Mutations in a minibinder against a tomato leucine-rich repeat protein

The target was a leucine-rich repeat-containing N-terminal plant-type domain-containing protein from tomato (Solanum lycopersicum), possibly a single domain of it. The site lay near the start of the sequence and comprised a strand, neighbouring loops and a short helix.

Target sequence: MHVIALTDNYLTGNLPITICDHLPDLKGLYLCKNSLDGVIPPNLEKCRKLQKLELGDNEFIGTLPRELANLTALTYLYISDLHLEGEIPMEFGNLQKLHELDLAQNEVTGSVPHNIFNMSALQNIDFGENKLSGKQAAQPTPYKCTLLAKLRYLDHLNLS

Starting binder, 88 residues: MKKKKISFSEAKSEFEKYVEEHKLLDNKDQILLILMLFSQIGQTDDEEEKEKLKKIVLSVAKEMMKDKKDEELKKEFDEFVKKLLEGK

Folding the sequences together gives this model.
Amino acid sequence: MHVIALTDNYLTGNLPITICDHLPDLKGLYLCKNSLDGVIPPNLEKCRKLQKLELGDNEFIGTLPRELANLTALTYLYISDLHLEGEIPMEFGNLQKLHELDLAQNEVTGSVPHNIFNMSALQNIDFGENKLSGKQAAQPTPYKCTLLAKLRYLDHLNLS
Amino acid sequence: MKKKKISFSEAKSEFEKYVEEHKLLDNKDQILLILMLFSQIGQTDDEEEKEKLKKIVLSVAKEMMKDKKDEELKKEFDEFVKKLLEGK
Repeated sequence: MHVIALTDNYLTGNLPITICDHLPDLKGLYLCKNSLDGVIPPNLEKCRKLQKLELGDNEFIGTLPRELANLTALTYLYISDLHLEGEIPMEFGNLQKLHELDLAQNEVTGSVPHNIFNMSALQNIDFGENKLSGKQAAQPTPYKCTLLAKLRYLDHLNLS
Repeated sequence: MKKKKISFSEAKSEFEKYVEEHKLLDNKDQILLILMLFSQIGQTDDEEEKEKLKKIVLSVAKEMMKDKKDEELKKEFDEFVKKLLEGK
């Protein structure tokens, strides 16, 4: 199984910490526009094939886990419009395949780590509407959490 | 396309009633994971992927019950989850 796409599904509670234990081949996790709460689990690092992670527009709290930087296949990270706090981990500069990084509308503090500006694949970045300090807080903000990716679904097929 | 499959809403409701009636609500991680997997099965159009997801649901359900002492409840729960996955 490569994709879980449950954007706008009225999910509540904490993101299951065992999700990657059961879905180790997951490439896309799209959970925007739910009511998920608690912390973003560091255990998401175990989904080593994950390319797209969208958790925006939920009730997540706490800090950004530095372990997300171990998702080296990641190309899209959308975690906007949450209640995140603390600083951006400098380890996020390790995400060398990342094209889009959206952290807008949180309570993130400190300054943007310098090495993020050296990420050569990064095309779109949004740190707007946070508590970031210094010159980095004045950067143009290009994007919003996408409500995303048309869920394709069919009615259930009979298995026999 | 008049298929008598249980929708995500129906499967979720039946599963939630069962876990409440049998006092299983303390397994929140496994409960939410199973509900997410039911929803994804309903949206999956590849039959091979559906079967993989169904096997994962059964695996999580067994994990949910592994420390329970009531062997009859374990059997009933396993059969209940299998019934939901068949989608009558």

Every structure and binding outcome here was computed, and none was measured.

The starting binder faced the site with helices 2 and 3. At each step, a script made two mutations in the best design so far. Residues belong to the binder unless marked as the target's.

Step 1 made Lys54→Tyr and Ser59→Leu in helix 3. Lys54 had no regular partner on the target, and Ser59 only grazed target His22. Binding was evaluated for the pair, which hurt it badly in the prediction. No reliable bound structure emerged, and the sparse original contacts did not explain why. The starting design was retained.

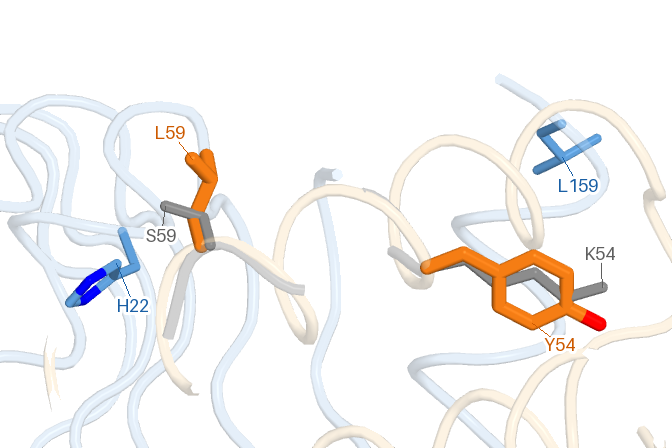
Ser59→Leu and Lys54→Tyr with target His22 and Leu159, showing old side chains in gray, new ones in orange and target residues in blue. The close-ups each come from a single predicted structure, whose polar contacts are dashed; the description keeps to bonds found in a majority of the models.

Step 2 made Leu35→Gln in helix 2 and Lys52→Glu in helix 3, replacing residues with no lasting target contact. With these mutations, the binder was predicted to bind more readily, and both were kept. The binder shifted, and Glu52 lay against target Met1 and hydrogen-bonded to its backbone, while Gln35 stayed out of the interface. A carboxylate is a good acceptor for a backbone NH, making Glu52 the likelier contributor, though neither mutation was tested alone.

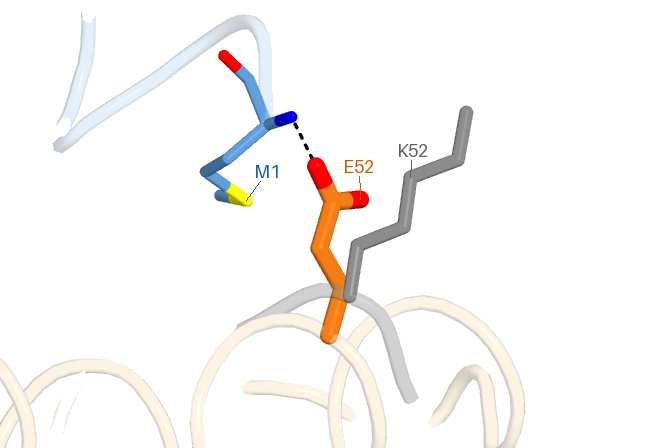
Lys52→Glu with target Met1.

Step 3 made Gln40→Asn in helix 2 and Leu53→Tyr in helix 3. Gln40 touched target Met1 and Ile4 and hydrogen-bonded to the backbone of target Ala5, while Leu53 rested on target Met1. In this variant, the modelled hold on the target was far weaker, and the pair was dropped. The binder moved, Tyr53 bonded to the backbone of target Val3, and Ile56 reached target Leu23. Both mutated positions lost target Met1, although the shorter Asn40 kept its other contacts. The lost packing may have outweighed the gains.

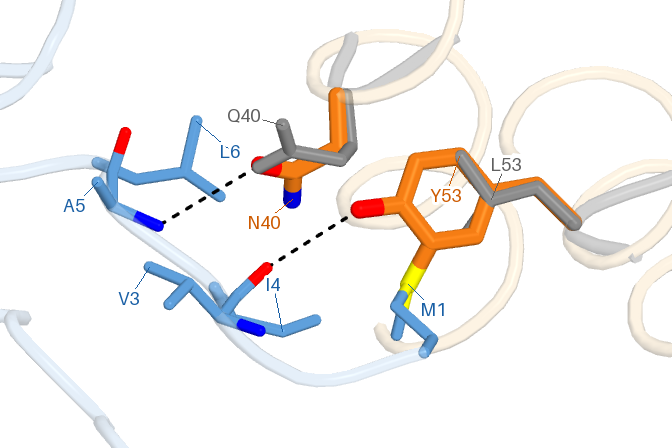
Gln40→Asn and Leu53→Tyr with target Met1, Val3, Ile4 and Ala5, the old binder overlaid on the new pose.

Step 4 made Leu37→Phe in helix 2 and Glu52→Leu. Leu37 brushed target Ile4 and Leu23, and Glu52 bonded to target Met1. Predicted binding went down, so neither was kept. Phe37 sat more fully against its two partners, and Leu52 and Glu49 touched target Met1. However, leucine could not supply the hydrogen bond, Asp29 lost its bonds to target Ile17 and Thr18, and Leu33 left target His22. The added nonpolar contact apparently did not repay these losses.

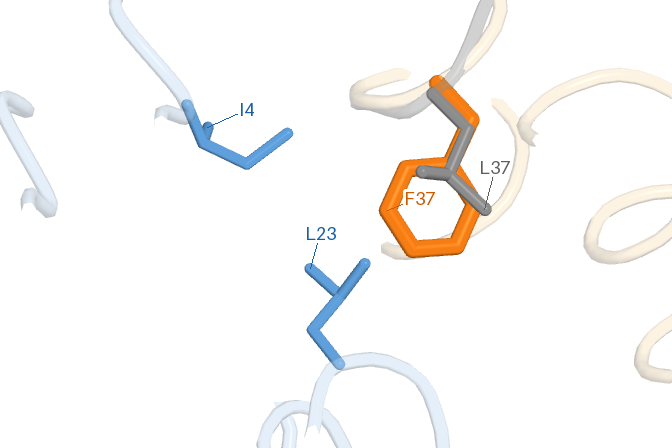
Leu37→Phe with target Ile4 and Leu23.

Step 5 made Gln30→Asn and Leu32→Asn in helix 2. Gln30 had no consistent contact, and Leu32 lay against target Pro16. When binding was computed, the pair helped, and both were carried forward. Asn30 hydrogen-bonded to target Thr18, and Asn32 to the backbone of target Asn14. Met36 traded target Leu6 for Leu15, while Asp29 and Ile56 gained packing against target Ile17 and Leu23, respectively. Short amides seemed to suit the polar groups of this target loop, though their separate shares were unknown.

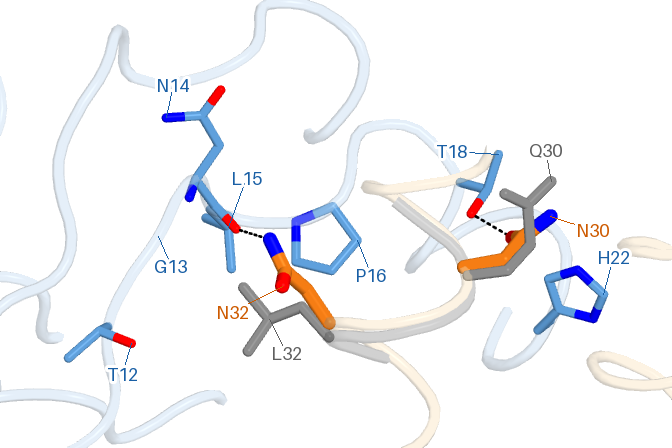
Leu32→Asn and Gln30→Asn with target Asn14, Pro16 and Thr18.

Step 6 made Asn30→Asp and, in helix 3, Ile56→Leu. Asn30 bonded to target Thr18, and Ile56 touched target Leu23. The binder was predicted to bind about as before, and the pair was not adopted. Both new residues kept those partners and added target His22. Gln40 gained a bond to the backbone of target Val3, and Met36 moved from target Leu15 back to Leu6. These similarly sized replacements probably did much the same jobs.

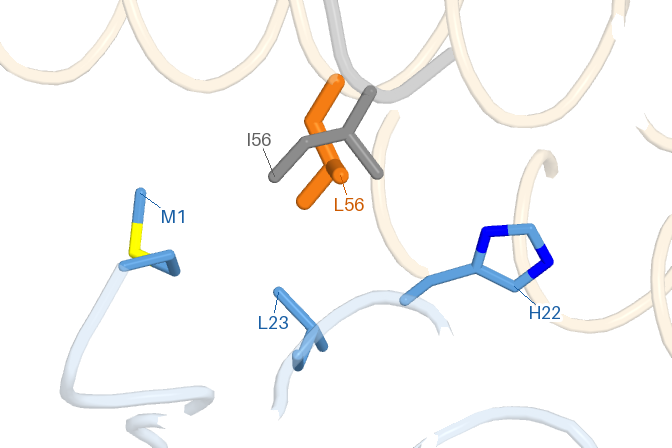
Ile56→Leu with target Met1, His22 and Leu23.

Step 7 made Asp29→Tyr in helix 2 and Glu52→Tyr. Asp29 sat against target Pro16 and Ile17, and Glu52 held target Met1. The variant's predicted hold was much weaker, and it was discarded. It could not be placed on the target with confidence. Bulky rings may have fitted poorly where the two acids had been, but either mutation could have been responsible.

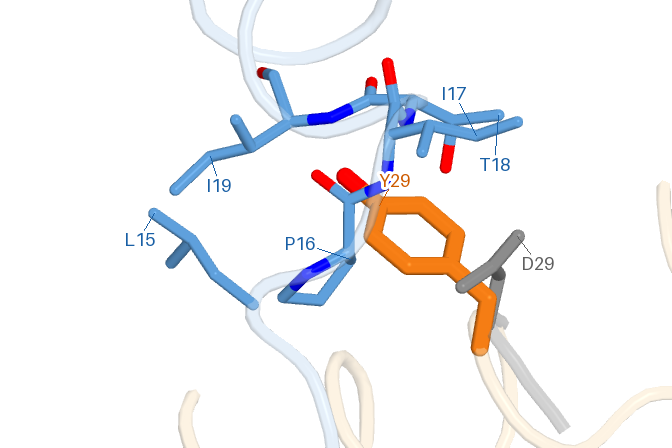
Asp29→Tyr with target Pro16, Ile17 and Thr18, the variant overlaid on the earlier design's pose.

Step 8 made Glu52→Asp and Ser59→Tyr. Glu52 bonded to the backbone of target Met1, and Ser59 lightly touched target His22. Computed binding fell sharply, and both were dropped. Tyr59 leaned on target His22, but Asp52 had no stable contact. Aspartate keeps the charge and is one carbon shorter, which suggested that position 52 needed reach, although a cost from Tyr59 could not be excluded.

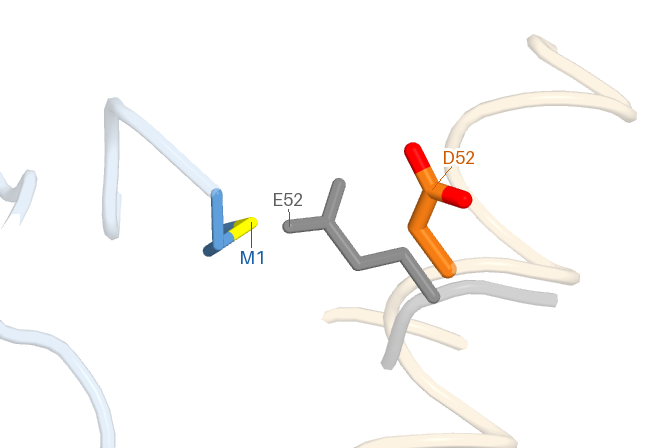
Glu52→Asp with target Met1.

Step 9 made Leu33→Arg in helix 2 and Glu63→Arg in helix 3. Leu33 nestled among target Pro16, Ile19 and His22, while Glu63 scarcely reached that histidine. On evaluation, the pair hurt predicted binding severely and was set aside. There was no dependable model of the complex. A long, charged side chain in the largely nonpolar seat of Leu33 was a plausible cause.

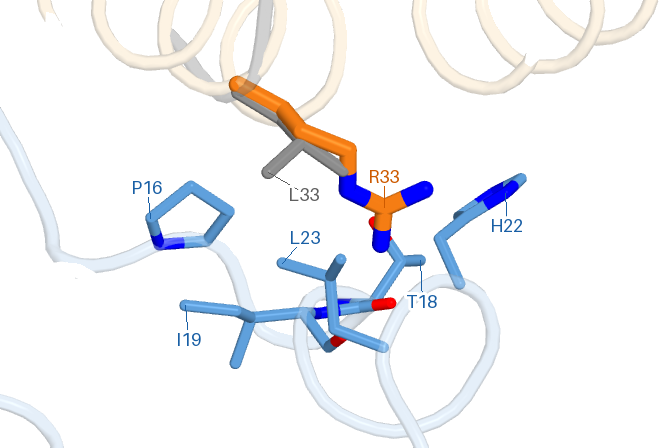
Leu33→Arg with target Pro16, Ile19 and His22, the variant overlaid on the earlier design's pose.

Step 10 made Met36→Arg and Gln43→Asn in helix 2. Met36 lay against target Leu15, Pro16 and Leu31, and Gln43 hydrogen-bonded to target Asn9. The binder was now expected to bind far less readily, so neither was kept. Its position on the target was uncertain. Burying a charge among leucines would probably be costly, and the shorter amide might also have fallen short of its partner.

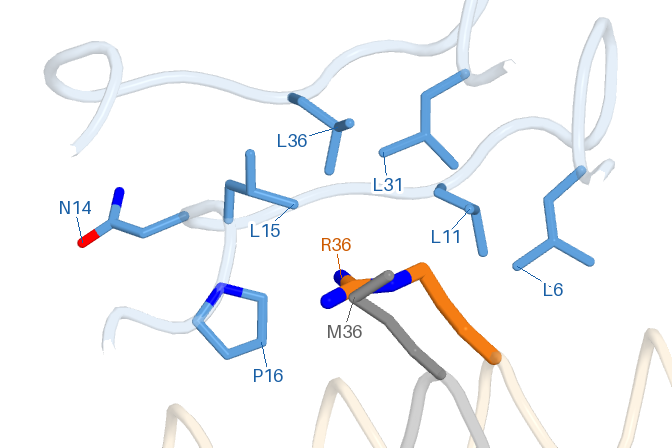
Met36→Arg with target Leu6, Leu11, Leu15, Pro16 and Leu31.

Step 11 made Asn30→Gln and Asn32→Arg. The asparagines bonded to target Thr18 and the backbone of target Asn14, respectively. In this variant, the modelled hold was essentially unchanged, and the asparagines stayed. Both bonds disappeared, but Arg32 lay along target Asn14 and Asp29 gained contact with target Thr18. New packing may have compensated, so these bonds did not appear indispensable.

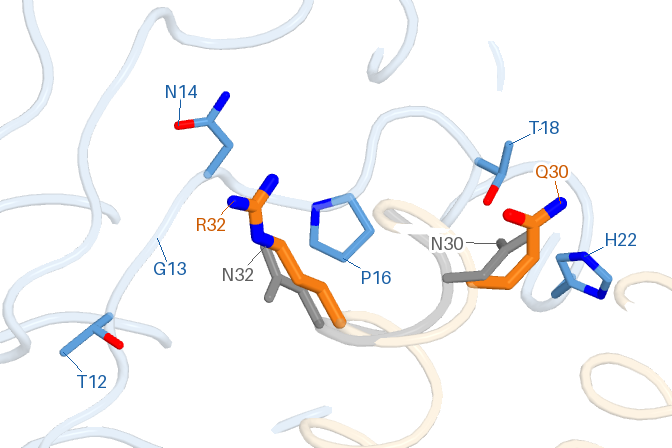
Asn32→Arg and Asn30→Gln with target Asn14, Pro16 and Thr18.

Step 12 made Asp45→Glu and Glu63→Asp. Asp45 sat in a loop without a regular target partner, and Glu63 only skimmed target His22. Predicted binding went up, and this became the best design so far. Asp63 settled against target His22 and Asn32 gained contact with target Pro16, while Glu45 remained uninvolved. The shorter acid may have fitted better beside the histidine, though an indirect effect of Glu45 was possible.

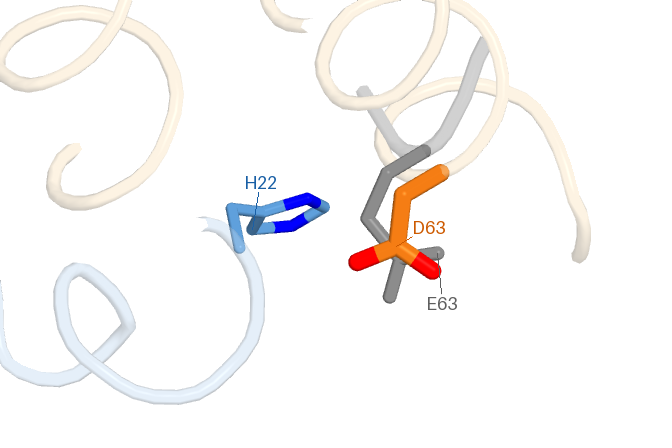
Glu63→Asp with target His22.

Step 13 made Leu33→Tyr and Asp63→Glu. Leu33 contacted target Pro16, Ile19 and His22, and Asp63 shared that histidine. Binding was modelled for the pair, which hurt it greatly, and both were discarded. Tyr33 kept the leucine's partners, touched target Thr18 and bonded to the backbone of target Ile19. Gln40 and Ile56 also gained contacts, but Glu63 left target His22, and Asp29, Asn30 and Asn32 each lost an interaction with the target loop. The ring may have crowded out its neighbours, with the reversal at position 63 perhaps adding to the cost.

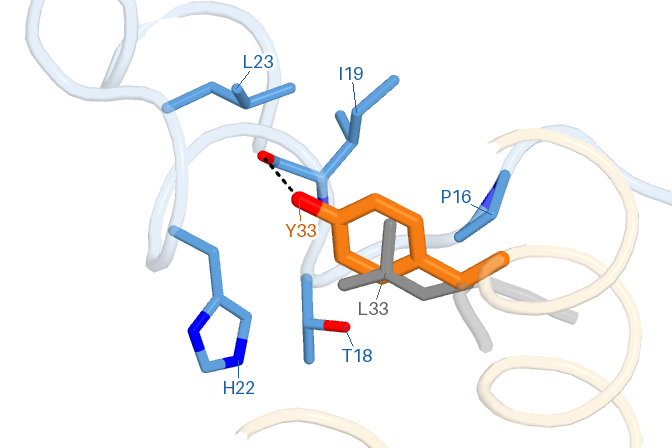
Leu33→Tyr with target Pro16, Thr18, Ile19 and His22.

Step 14 made Asp29→Tyr and, in helix 3, Val60→Asn. Asp29 touched target Pro16 and Ile17 and bonded to the latter's backbone, while Val60 rested on target His22. The binder was predicted to bind much less readily, and the pair was dropped. No trustworthy bound arrangement was found. A second large loss with Tyr29 cast suspicion on that residue, although making position 60 polar could also have mattered.

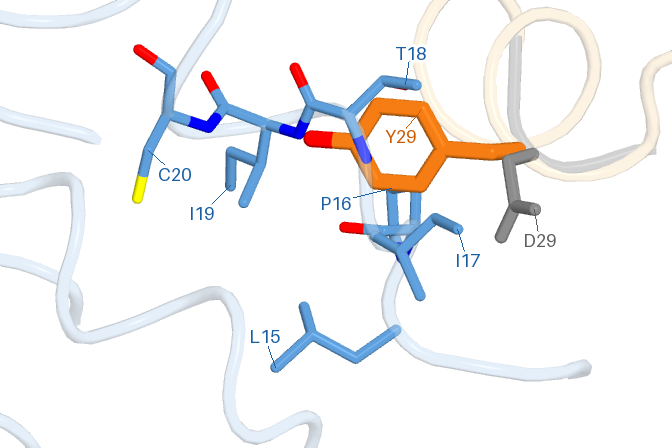
Asp29→Tyr with target Pro16, Ile17 and Thr18, the variant superimposed on the earlier design's pose.

Step 15 made Glu52→Met and Ile56→Leu. Glu52 bonded to target Met1, and Ile56 lay against target Leu23. The variant's computed hold was far weaker, and neither was kept. Met52 and Glu49 touched target Met1, and Leu56 touched target His22 and Leu23, but the bond from position 52 was gone. Since Leu56 had been tolerated alongside Asp30 in step 6, losing the glutamate was the likelier cause.

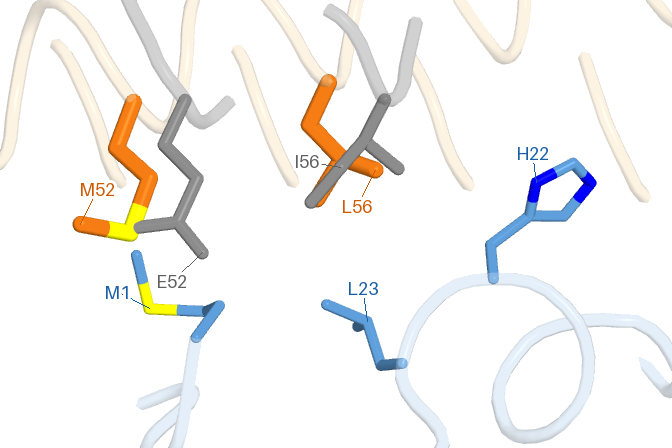
Ile56→Leu and Glu52→Met with target Met1, His22 and Leu23.

Step 16 made Lys4→Arg in a loop and Phe8→Gly in helix 1. Neither original residue had a persistent target contact. Predicted binding stayed roughly level, and the pair was not adopted. The replacements also remained out of the interface, which probably explained the lack of effect.

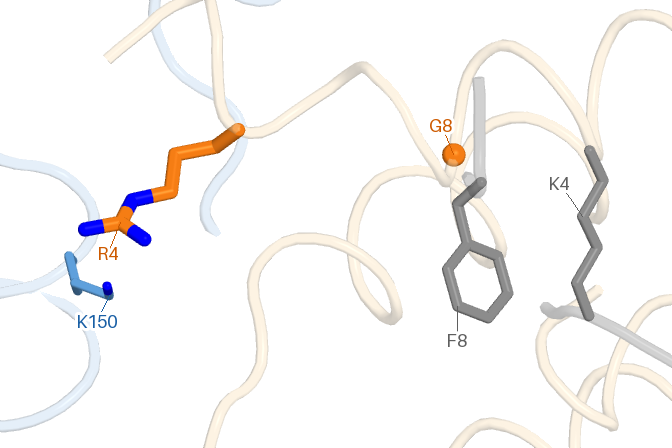
Lys4→Arg and Phe8→Gly with target Lys150, the old binder overlaid on the new pose.

Step 17 made Glu49→Gln and Glu52→Leu in helix 3. Glu49 grazed target Met1, while Glu52 lay against it and bonded to its backbone. When evaluated, the pair hurt predicted binding heavily and was rejected. Gln49 still only grazed target Met1, and Leu52 kept the packing without the bond. This again suggested that nonpolar contact could not replace the glutamate, though removing a second negative charge may have contributed.

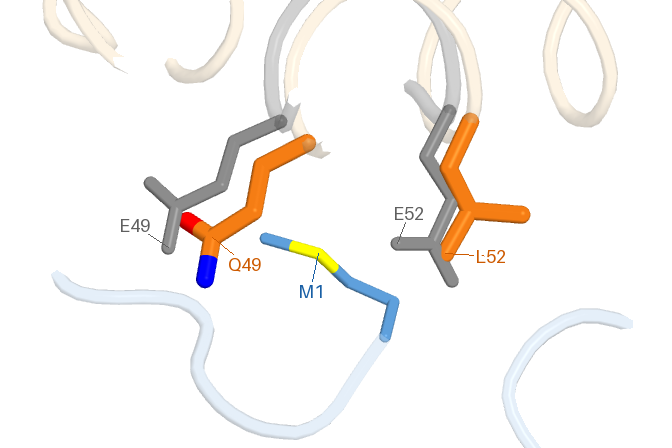
Glu52→Leu and Glu49→Gln with target Met1.

The best design overall came from step 12 and carried Gln30→Asn, Leu32→Asn, Leu35→Gln, Asp45→Glu, Lys52→Glu and Glu63→Asp. It was predicted to bind far better than the starting design, and its interface was modelled with confidence.

Final binder: MKKKKISFSEAKSEFEKYVEEHKLLDNKDNINLIQMLFSQIGQTEDEEEKEELKKIVLSVAKDMMKDKKDEELKKEFDEFVKKLLEGK

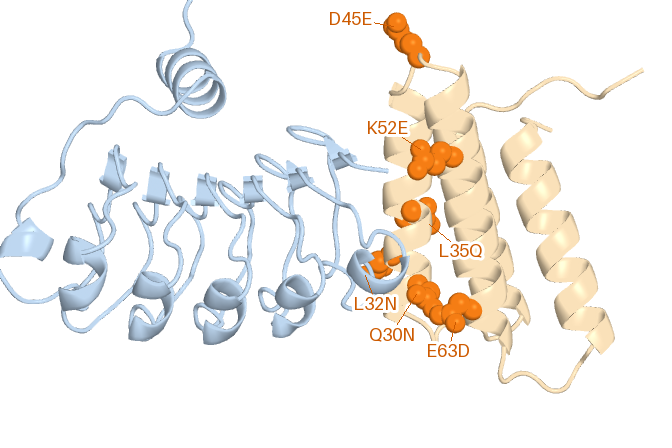
The whole final complex, with the target in pale blue, the binder in pale orange and side chains that differ from the start as orange spheres.

Because mutations came in pairs, the preferences of single positions remained inferences. On helix 2, the predictions favored a nonpolar centre, with Leu33 and Met36 covering target Leu15, Pro16, Ile19 and Leu31. Around it, they favored compact polar residues, with Asp29, Asn30 and Asn32 along the target loop from Asn14 to Thr18, though positions 30 and 32 tolerated other polar side chains. Further along, Ser39 touched target Leu6, and the long amides Gln40 and Gln43 bonded to the backbone of target Ala5 and to target Asn9.

On helix 3, the predictions most consistently favored glutamate at position 52, which had both the reach and the acceptor group for the backbone of target Met1. Every variant that replaced it fared worse. Aliphatic Leu53, Ile56 and Val60 met target Met1, Leu23 and His22, respectively, and the short acid Asp63 also sat beside that histidine. The predictions argued against arginine at 33 or 36, tyrosine at 29, 33 or 53, and a shorter or nonpolar residue at 52. More tentatively, they argued against shortened amides at 40 and 43, bulk at 59 and a polar residue at 60.